# Interface mutations in a minibinder against a TIGR01741 family protein

A helical tryptophan marks the site studied on this bacterial TIGR01741 family protein, with a glycine-containing strand and a cluster of acidic residues nearby. Variants of a 71-residue minibinder were each compared with the working design, the best one up to that point. Every structure was computed, and every gain, loss or neutral effect was an estimate rather than a measurement.

Target sequence: MLKSKKKLNYRGDNMTFEEKLSEMYNKIANEIVGMIPVEWEKVYTIAYVNDRGGEVVFNYTKPGSDELNYYMNISRDYNVSEEIFDDLWMELYRSFKKLRNIFKEEGHEPWTSCEFDFTNEGKLKVSFDYID

Starting binder sequence: SLKVTTTLLVLTDSKGKEYYIDATIYDDDGNITVDLEHKDDEDAKLVKPEYEVFTEPDGEKYVKISIRELN

The two are predicted to dock like this:
């Protein structure tokens, strides 16, 4: 029988591994949404992070459309300053790096890629992979 | 027949300094070349970004990007 949910009620100031992940998932989702200056329906993200650097790529759909809109086009398409967009992206990268560091701190092998997909209805899918 | 992809990257040197790179990947019917630019022009004094193209056994190609430390 899994009992982790009851222990979450006794957390106090200490956080479990699962609670740290959940907090980071919310932070990352909010950061991505903050980079999208229009209404959206689905977001598809992949982050690659290792000790020598990383990359974060996302696409989003608009309500009622399956067309993928590439994150690098946001600044051009919506007249968002490149400096502001780059700063937001750097923060997003740092959040994925922090997520990976939580795995290290908990004694787990740190993942090298993270799929991070969510909808405007609050559905979230997160997958980790350890392939270089 | 020409595909162009842009992306942002972070590359980290041996001392932990992070370098932000714009990559533009040109794929001309499987002939891949990459343009790499520093977001901060001053970083070009410190590192040079480089790339190498690999082909997986299934025929898929990927680009590995790294930095070479200058001096």
């Amino acid at each position: 029988m899994l009992k982790s949910k009851k222990k979450l009620n006794y957390r106090g100031d200490n956080m479990t591994f699962e609670e740290k992940l959940s907090e980071m998932y919310n932070k990352i989702a909010n950061e991505i949404v903050g980079m999208i200056p229009v209404e959206w329906e689905k977001v598809y993200t992949i982050a690659y992070v290792n000790d020598r650097g990383g990359e974060v790529v996302f696409n989003y759909t608009k309500p009622g459309s399956d067309e993928l809109n590439y994150y690098m086009n946001i600044s051009r398409d919506y007249n968002v300053s490149e400096e502001i967009f780059d700063d937001l992206w750097m923060e997003l990268y740092r959040s994925f790096k922090k997520l990976r560091n939580i795995f290290k701190e908990e004694g787990h092998e740190p993942w090298t890629s993270c799929e991070f997909d969510f909808t405007n209805e609050g559905k979230l899918k997160v997958s980790f992979d350890y392939i270089d | 027949s020409l595909k162009v992809t842009t992306t942002l990257l972070v590359l980290t040197d041996s001392k932990g300094k992070e370098y932000y790179i714009d990559a533009t990947i040109y794929d001309d019917d499987g002939n891949i070349t990459v343009d790499l630019e520093h977001k901060d022009d001053e970083d070009a004094k410190l590192v040079k970004p480089e790339y190498e193209v690999f082909t997986e056994p299934d025929g898929e190609k990927y680009v590995k990007i790294s930095i070479r430390e200058l001096n």

In the starting model, the binder's first strand made backbone hydrogen bonds to target R52, G54, Y70 and Y71, while binder L8 and V10 lay against the tryptophan, W89. The binder's second strand and its loop residue K39 faced the target's helical stretch from E82 to K97.

## V10->I

Binder V10, in the first strand, paired its backbone with target G54 and rested against W89 and Y93. With isoleucine there, the binder was predicted to bind far more weakly. No reliable complex emerged, suggesting that the space beside these rings could not take even one more carbon.

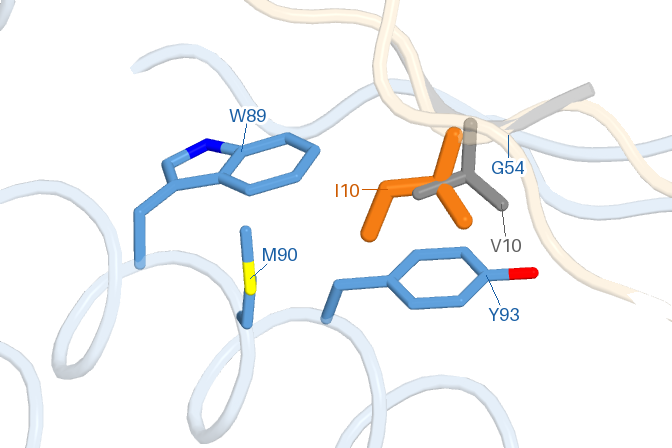
V10->I overlaid on the earlier pose near target G54, W89 and Y93, with the old side chain gray, the new one orange and target residues blue. Throughout, dashed lines are the polar contacts of just the one model drawn; the text follows the consensus of the predictions, so the two can differ.

## T12->Y

Further along that strand, tyrosine replaced binder T12, which touched target R52 and paired with its backbone. The calculation strongly disfavored this variant and could not place it with confidence. A bulky ring may have supported the backbone pairing less well than compact, β-branched threonine.

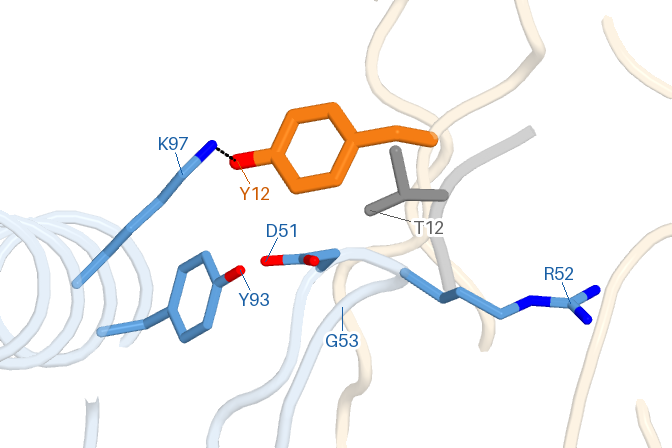
T12->Y beside target D51, R52, G53 and Y93.

## V10->Y

Binder V10, lying between target G54, W89 and Y93, was next changed to tyrosine. The mutation was predicted to be very harmful, and the binding mode became uncertain. As with isoleucine, the larger side chain probably crowded the aromatic rings and pushed the strands apart.

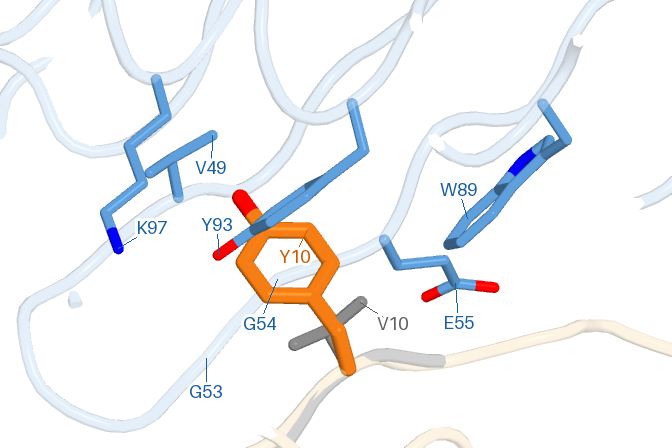
V10->Y overlaid on the earlier pose, with target G54, W89 and Y93.

## L9->K

Lysine replaced binder L9, a first-strand residue that leaned on target E55. The variant underperformed badly in silico. Despite the prospect of pairing opposite charges, it gave no dependable pose; leucine's nonpolar packing may have helped hold the strand in place.

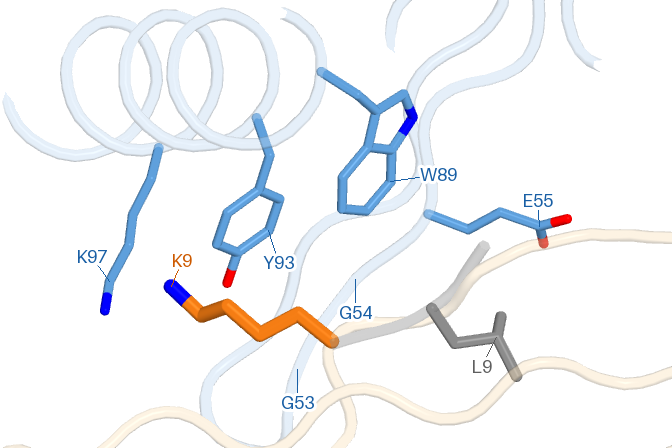
L9->K overlaid on the earlier pose, with target G53, G54 and E55.

## T5->V and T12->H

Valine replaced binder T5, which only grazed target Y70, and histidine replaced T12, the backbone partner of target R52. Predicted binding was much weaker, with no trustworthy arrangement of the chains. The earlier tyrosine result cast suspicion on the ring at position 12, but neither mutation was tested alone.

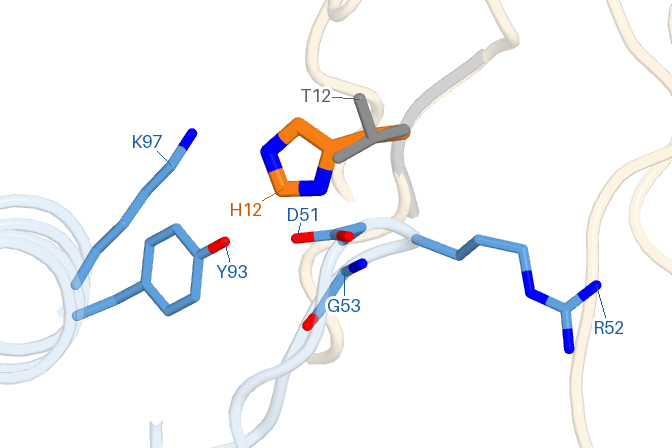
T12->H overlaid on the earlier pose, with target D51, R52 and G53.

## T7->R

Binder T7, in the first strand, hydrogen-bonded to target E55 and Y71 and sat against E55. Arginine at this position was disfavored by the calculation. It formed a salt bridge with E55 but lost the bond to Y71, while binder K64 no longer lay near target R52. The new charge pair apparently could not replace a short, well-placed hydroxyl. The starting sequence remained the working design.

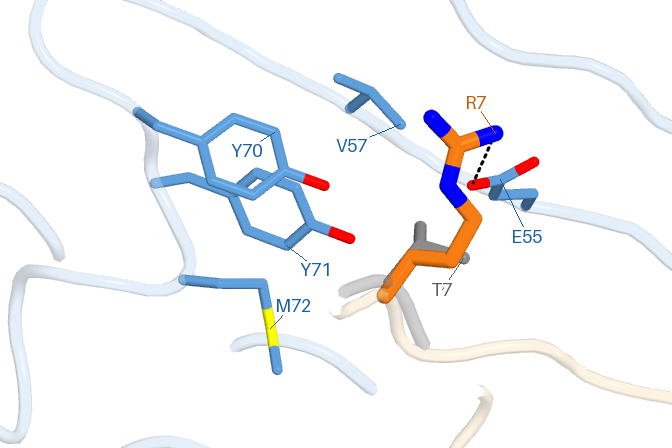
T7->R with target E55, Y70 and Y71.

## T12->I and D22->R

Binder T12, against target R52, became isoleucine, while second-strand D22, close to the like-charged target E82, became arginine. This variant was predicted to bind more tightly and became the working design.

I12 kept the backbone bond and touched target G53 as well as R52. R22 formed salt bridges with target E82 and D86, while binder K39 switched from those acids to D87. Binder T6 and L8 gained contact with target M72 and D86, respectively, and binder L9 lost contact with target E55. Turning repulsion into attraction probably helped, as might the added packing of a β-branched residue, but their contributions could not be separated.

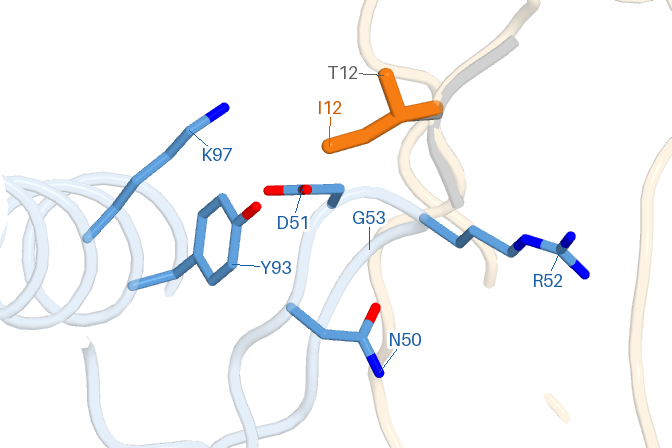
T12->I with target D51, R52, G53 and Y93.

## L8->G and V10->A

Two first-strand side chains were trimmed together. Binder L8 had contacted target M72, D86 and W89, with a backbone bond to Y71, and V10 had contacted target W89 and Y93. The pair was predicted to be severely harmful, leaving no credible docked structure. Removing so much nonpolar surface probably uncovered W89, and glycine may also have loosened the strand.

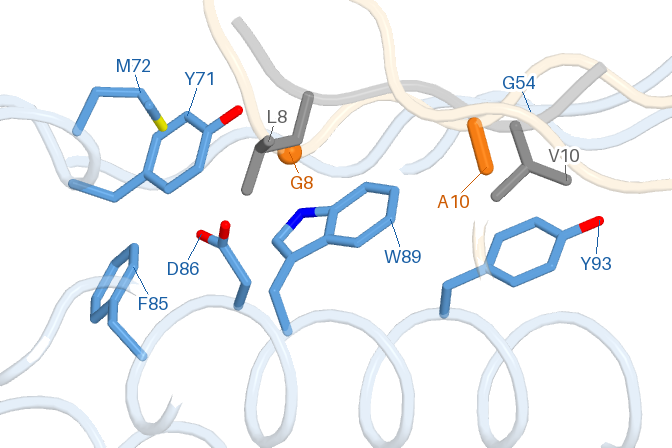
L8->G and V10->A overlaid on the earlier pose, with target M72, W89 and Y93.

## Y20->R

Arginine replaced binder Y20, a second-strand residue that lay across target W89, M90 and Y93 and hydrogen-bonded to R94. The variant outperformed the working design in silico and was carried forward.

R20 formed a salt bridge with target D87 and kept contact with M90, which binder V10 now also reached. Binder K39 returned from target D87 to E82 and D86. Binder L8 lost contact with target D86, and binder E18 lost a hydrogen bond to target Y93. Matching the helix's negative charge seemed to be worth more than the ring's packing.

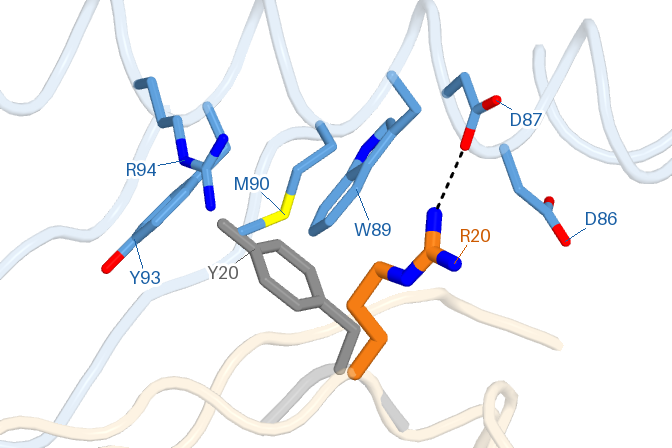
Y20->R with target D87, W89, M90 and R94.

## L8->M

Binder L8, now touching target M72 and W89, was exchanged for methionine. Predicted binding hardly changed, and leucine was retained. M8 kept the backbone bond to target Y71 and the W89 contact but lost M72, while binder R20 gained a hydrogen bond to the backbone of target D86. A nonpolar chain of similar size appeared sufficient.

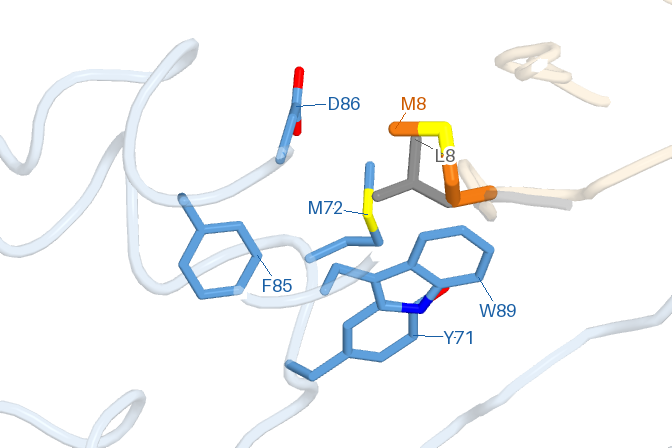
L8->M with target Y71, M72 and W89.

## K39->I

Isoleucine replaced the binder's loop residue K39, which formed salt bridges with target E82 and D86 and rested on D86. The calculation favored the mutation, and it joined the working design.

I39 still lay against D86. Binder L8 gained packing with target Y71 and binder R20 bonded to the backbone of target D86, although binder R22 lost its bridge to target E82. The contacts did not fully explain the gain. With R20 and R22 already serving the acidic patch, the lysine's charge may have been redundant.

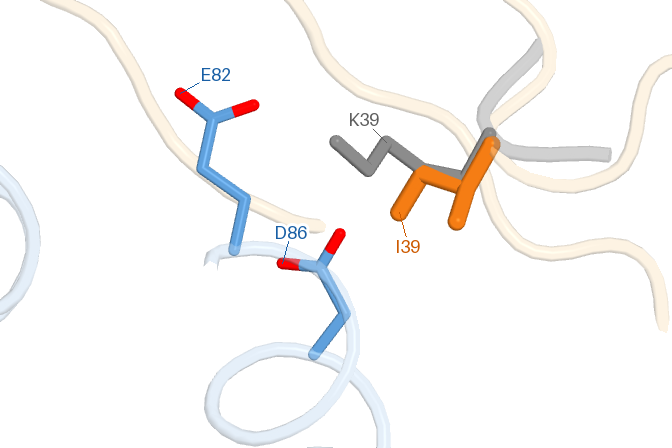
K39->I with target E82 and D86.

## L11->D and R20->K

Aspartate replaced binder L11, which skimmed target R52 and G53. Lysine replaced binder R20, which engaged target D87, M90 and the D86 backbone. The variant was predicted to bind much more weakly and was set aside.

D11 gained a salt bridge to target R52, but K20 kept only the M90 contact. Lysine may have been unable to reproduce arginine's branched hydrogen bonding, and aspartate, a poor strand former, may have added its own cost.

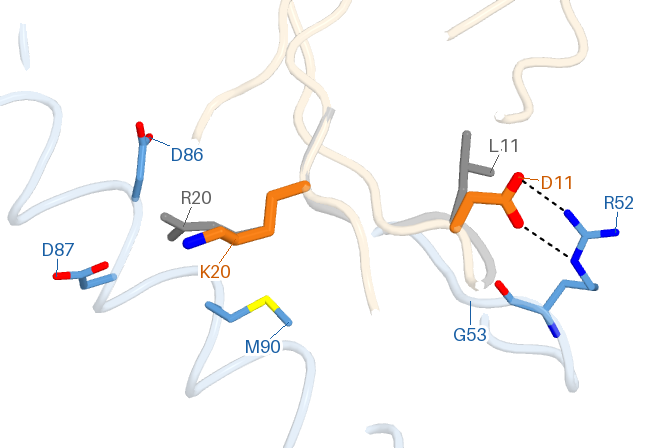
R20->K and L11->D with target R52, D86, D87 and M90.

## I12->H and R22->Y

Binder I12, against target R52 and G53, became histidine, and binder R22, bridged to target D86, became tyrosine. The combination underperformed in silico and was not kept.

H12 preserved the old contacts and added hydrogen bonds to target Y93 and the D51 backbone. Y22 touched target M72 and D86 and hydrogen-bonded to the latter. Meanwhile, binder T6 and L8 lost their packing with target M72 and Y71, respectively. The extra hydrogen bonds presumably did not repay the loss of charge, β-branching or nearby packing, though either mutation could have been responsible.

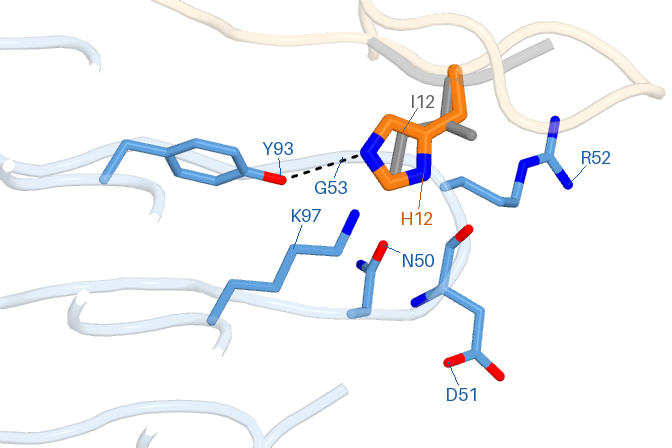
I12->H with target D51, R52, G53 and Y93.

## L36->F and K48->E

These mutations altered the binder's third and fourth strands, where neither L36 nor K48 had lasting contact with the target. Together they were predicted to be harmless but brought no gain, and they were not adopted. The new residues also stayed off the interface, which probably explained the result.

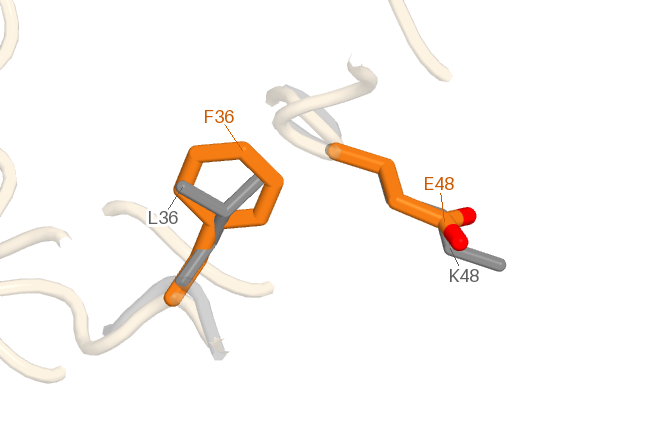
L36->F and K48->E, with no target residue close enough to draw.

## L11->S

Serine replaced binder L11, at the fringe of target R52 and G53. The calculation showed no clear preference, so leucine stayed. S11 made the same glancing contacts, suggesting that a large nonpolar side chain was unnecessary here.

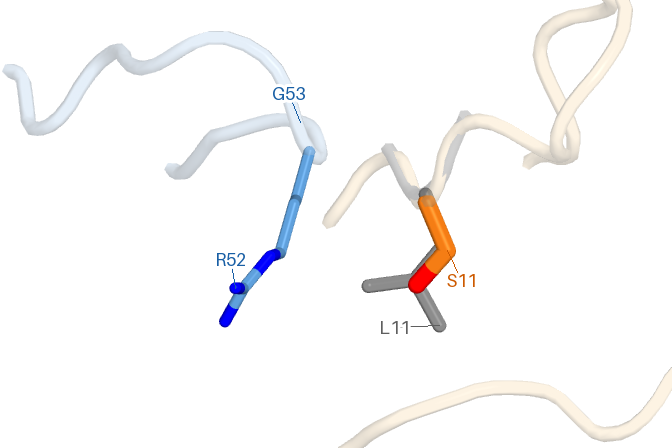
L11->S with target R52 and G53.

## K64->E

Binder K64, in the fifth strand, had initially been near target R52 but by now made no persistent contact. Reversing its charge left predicted binding about the same, and lysine was kept. E64 formed no stable bridge to R52, perhaps because it was too distant or mobile.

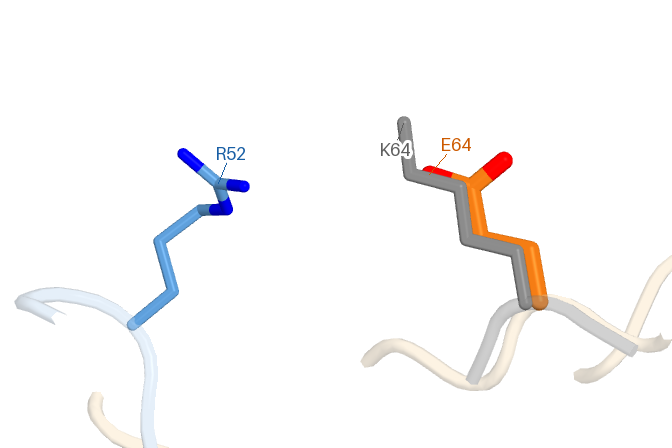
K64->E with target R52.

## E60->K

Binder E60, also in the fifth strand and clear of the target, became lysine. The variant performed on a par with the working design in silico and did not replace it. K60 found no partner, implying that positive charge added away from the acidic patch offered little.

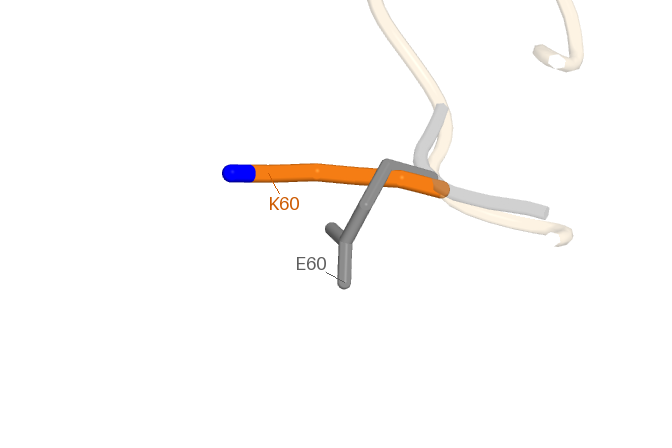
E60->K, with no target residue close enough to draw.

## T7->Y

Tyrosine replaced binder T7, which still hydrogen-bonded to target E55 and Y71. The calculation heavily disfavored it, and threonine remained. Y7 only brushed target E55, Y70 and Y71, and binder L8 lost its packing against Y71. Like arginine, tyrosine was probably too long to put its polar group where threonine's had been.

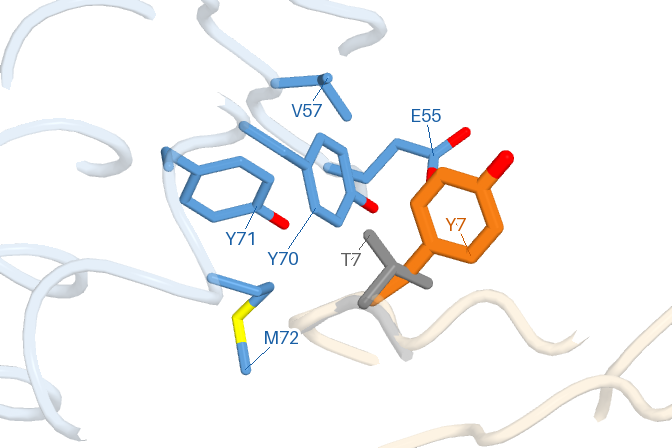
T7->Y with target E55, Y70 and Y71.

## L36->F

Binder L36, outside the interface, was changed to phenylalanine on its own. The predicted effect was neutral, and the mutation was not carried forward. F36 made no sustained target contact, consistent with its behavior alongside K48->E.

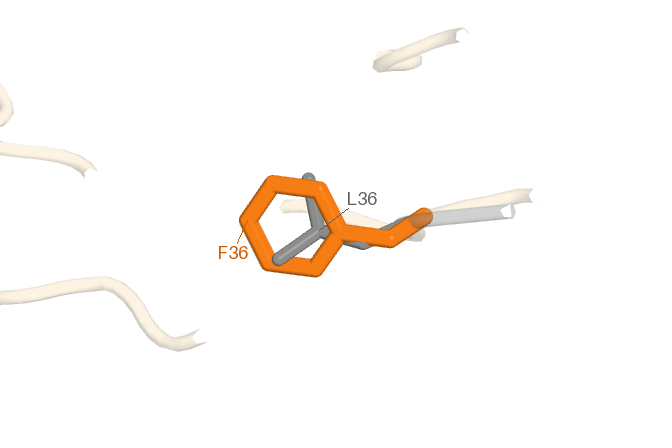
L36->F, with no target residue close enough to draw.

## The design with T12->I, Y20->R, D22->R and K39->I

The best design overall carried these four mutations. It was predicted to bind far more tightly than the start, and its interface was modelled with confidence.

Final binder sequence: SLKVTTTLLVLIDSKGKEYRIRATIYDDDGNITVDLEHIDDEDAKLVKPEYEVFTEPDGEKYVKISIRELN

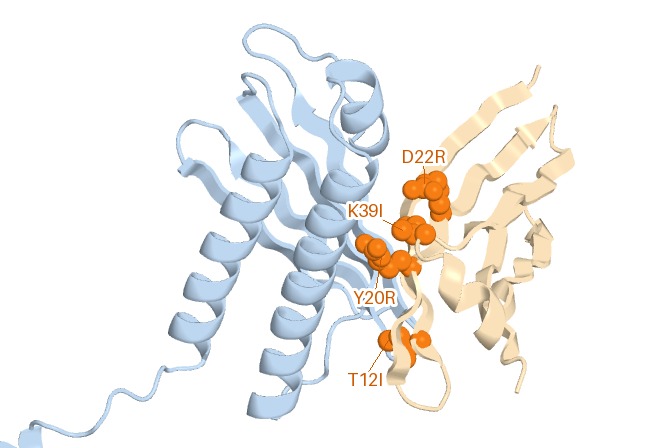
The final complex, with the target pale blue, the binder pale orange and side chains that differ from the start as orange spheres.

## What the predictions favor

The predictions favored a binder strand whose backbone bonded to target R52, G54, Y70 and Y71, with closely fitted side chains. These were threonine at binder position 7 for target E55 and Y71, leucine or methionine at 8 for W89, leucine at 9 beside E55, and valine at 10 against W89, M90 and Y93. Position 12 appeared to suit a β-branched residue, with isoleucine in the best design.

Along the target helix, the preferred arrangement placed binder arginines at 20 and 22 against target D87 and D86, with isoleucine at 39 beside D86. Binder E18, which was never varied, complemented target R94 and K97.

The calculations argued against long side chains at binder position 7, larger ones at 10, lysine at 9, rings at 12, and trimming 8 and 10 together. Both paired mutations that removed an arginine were also disfavored, whereas changes away from the interface made little predicted difference.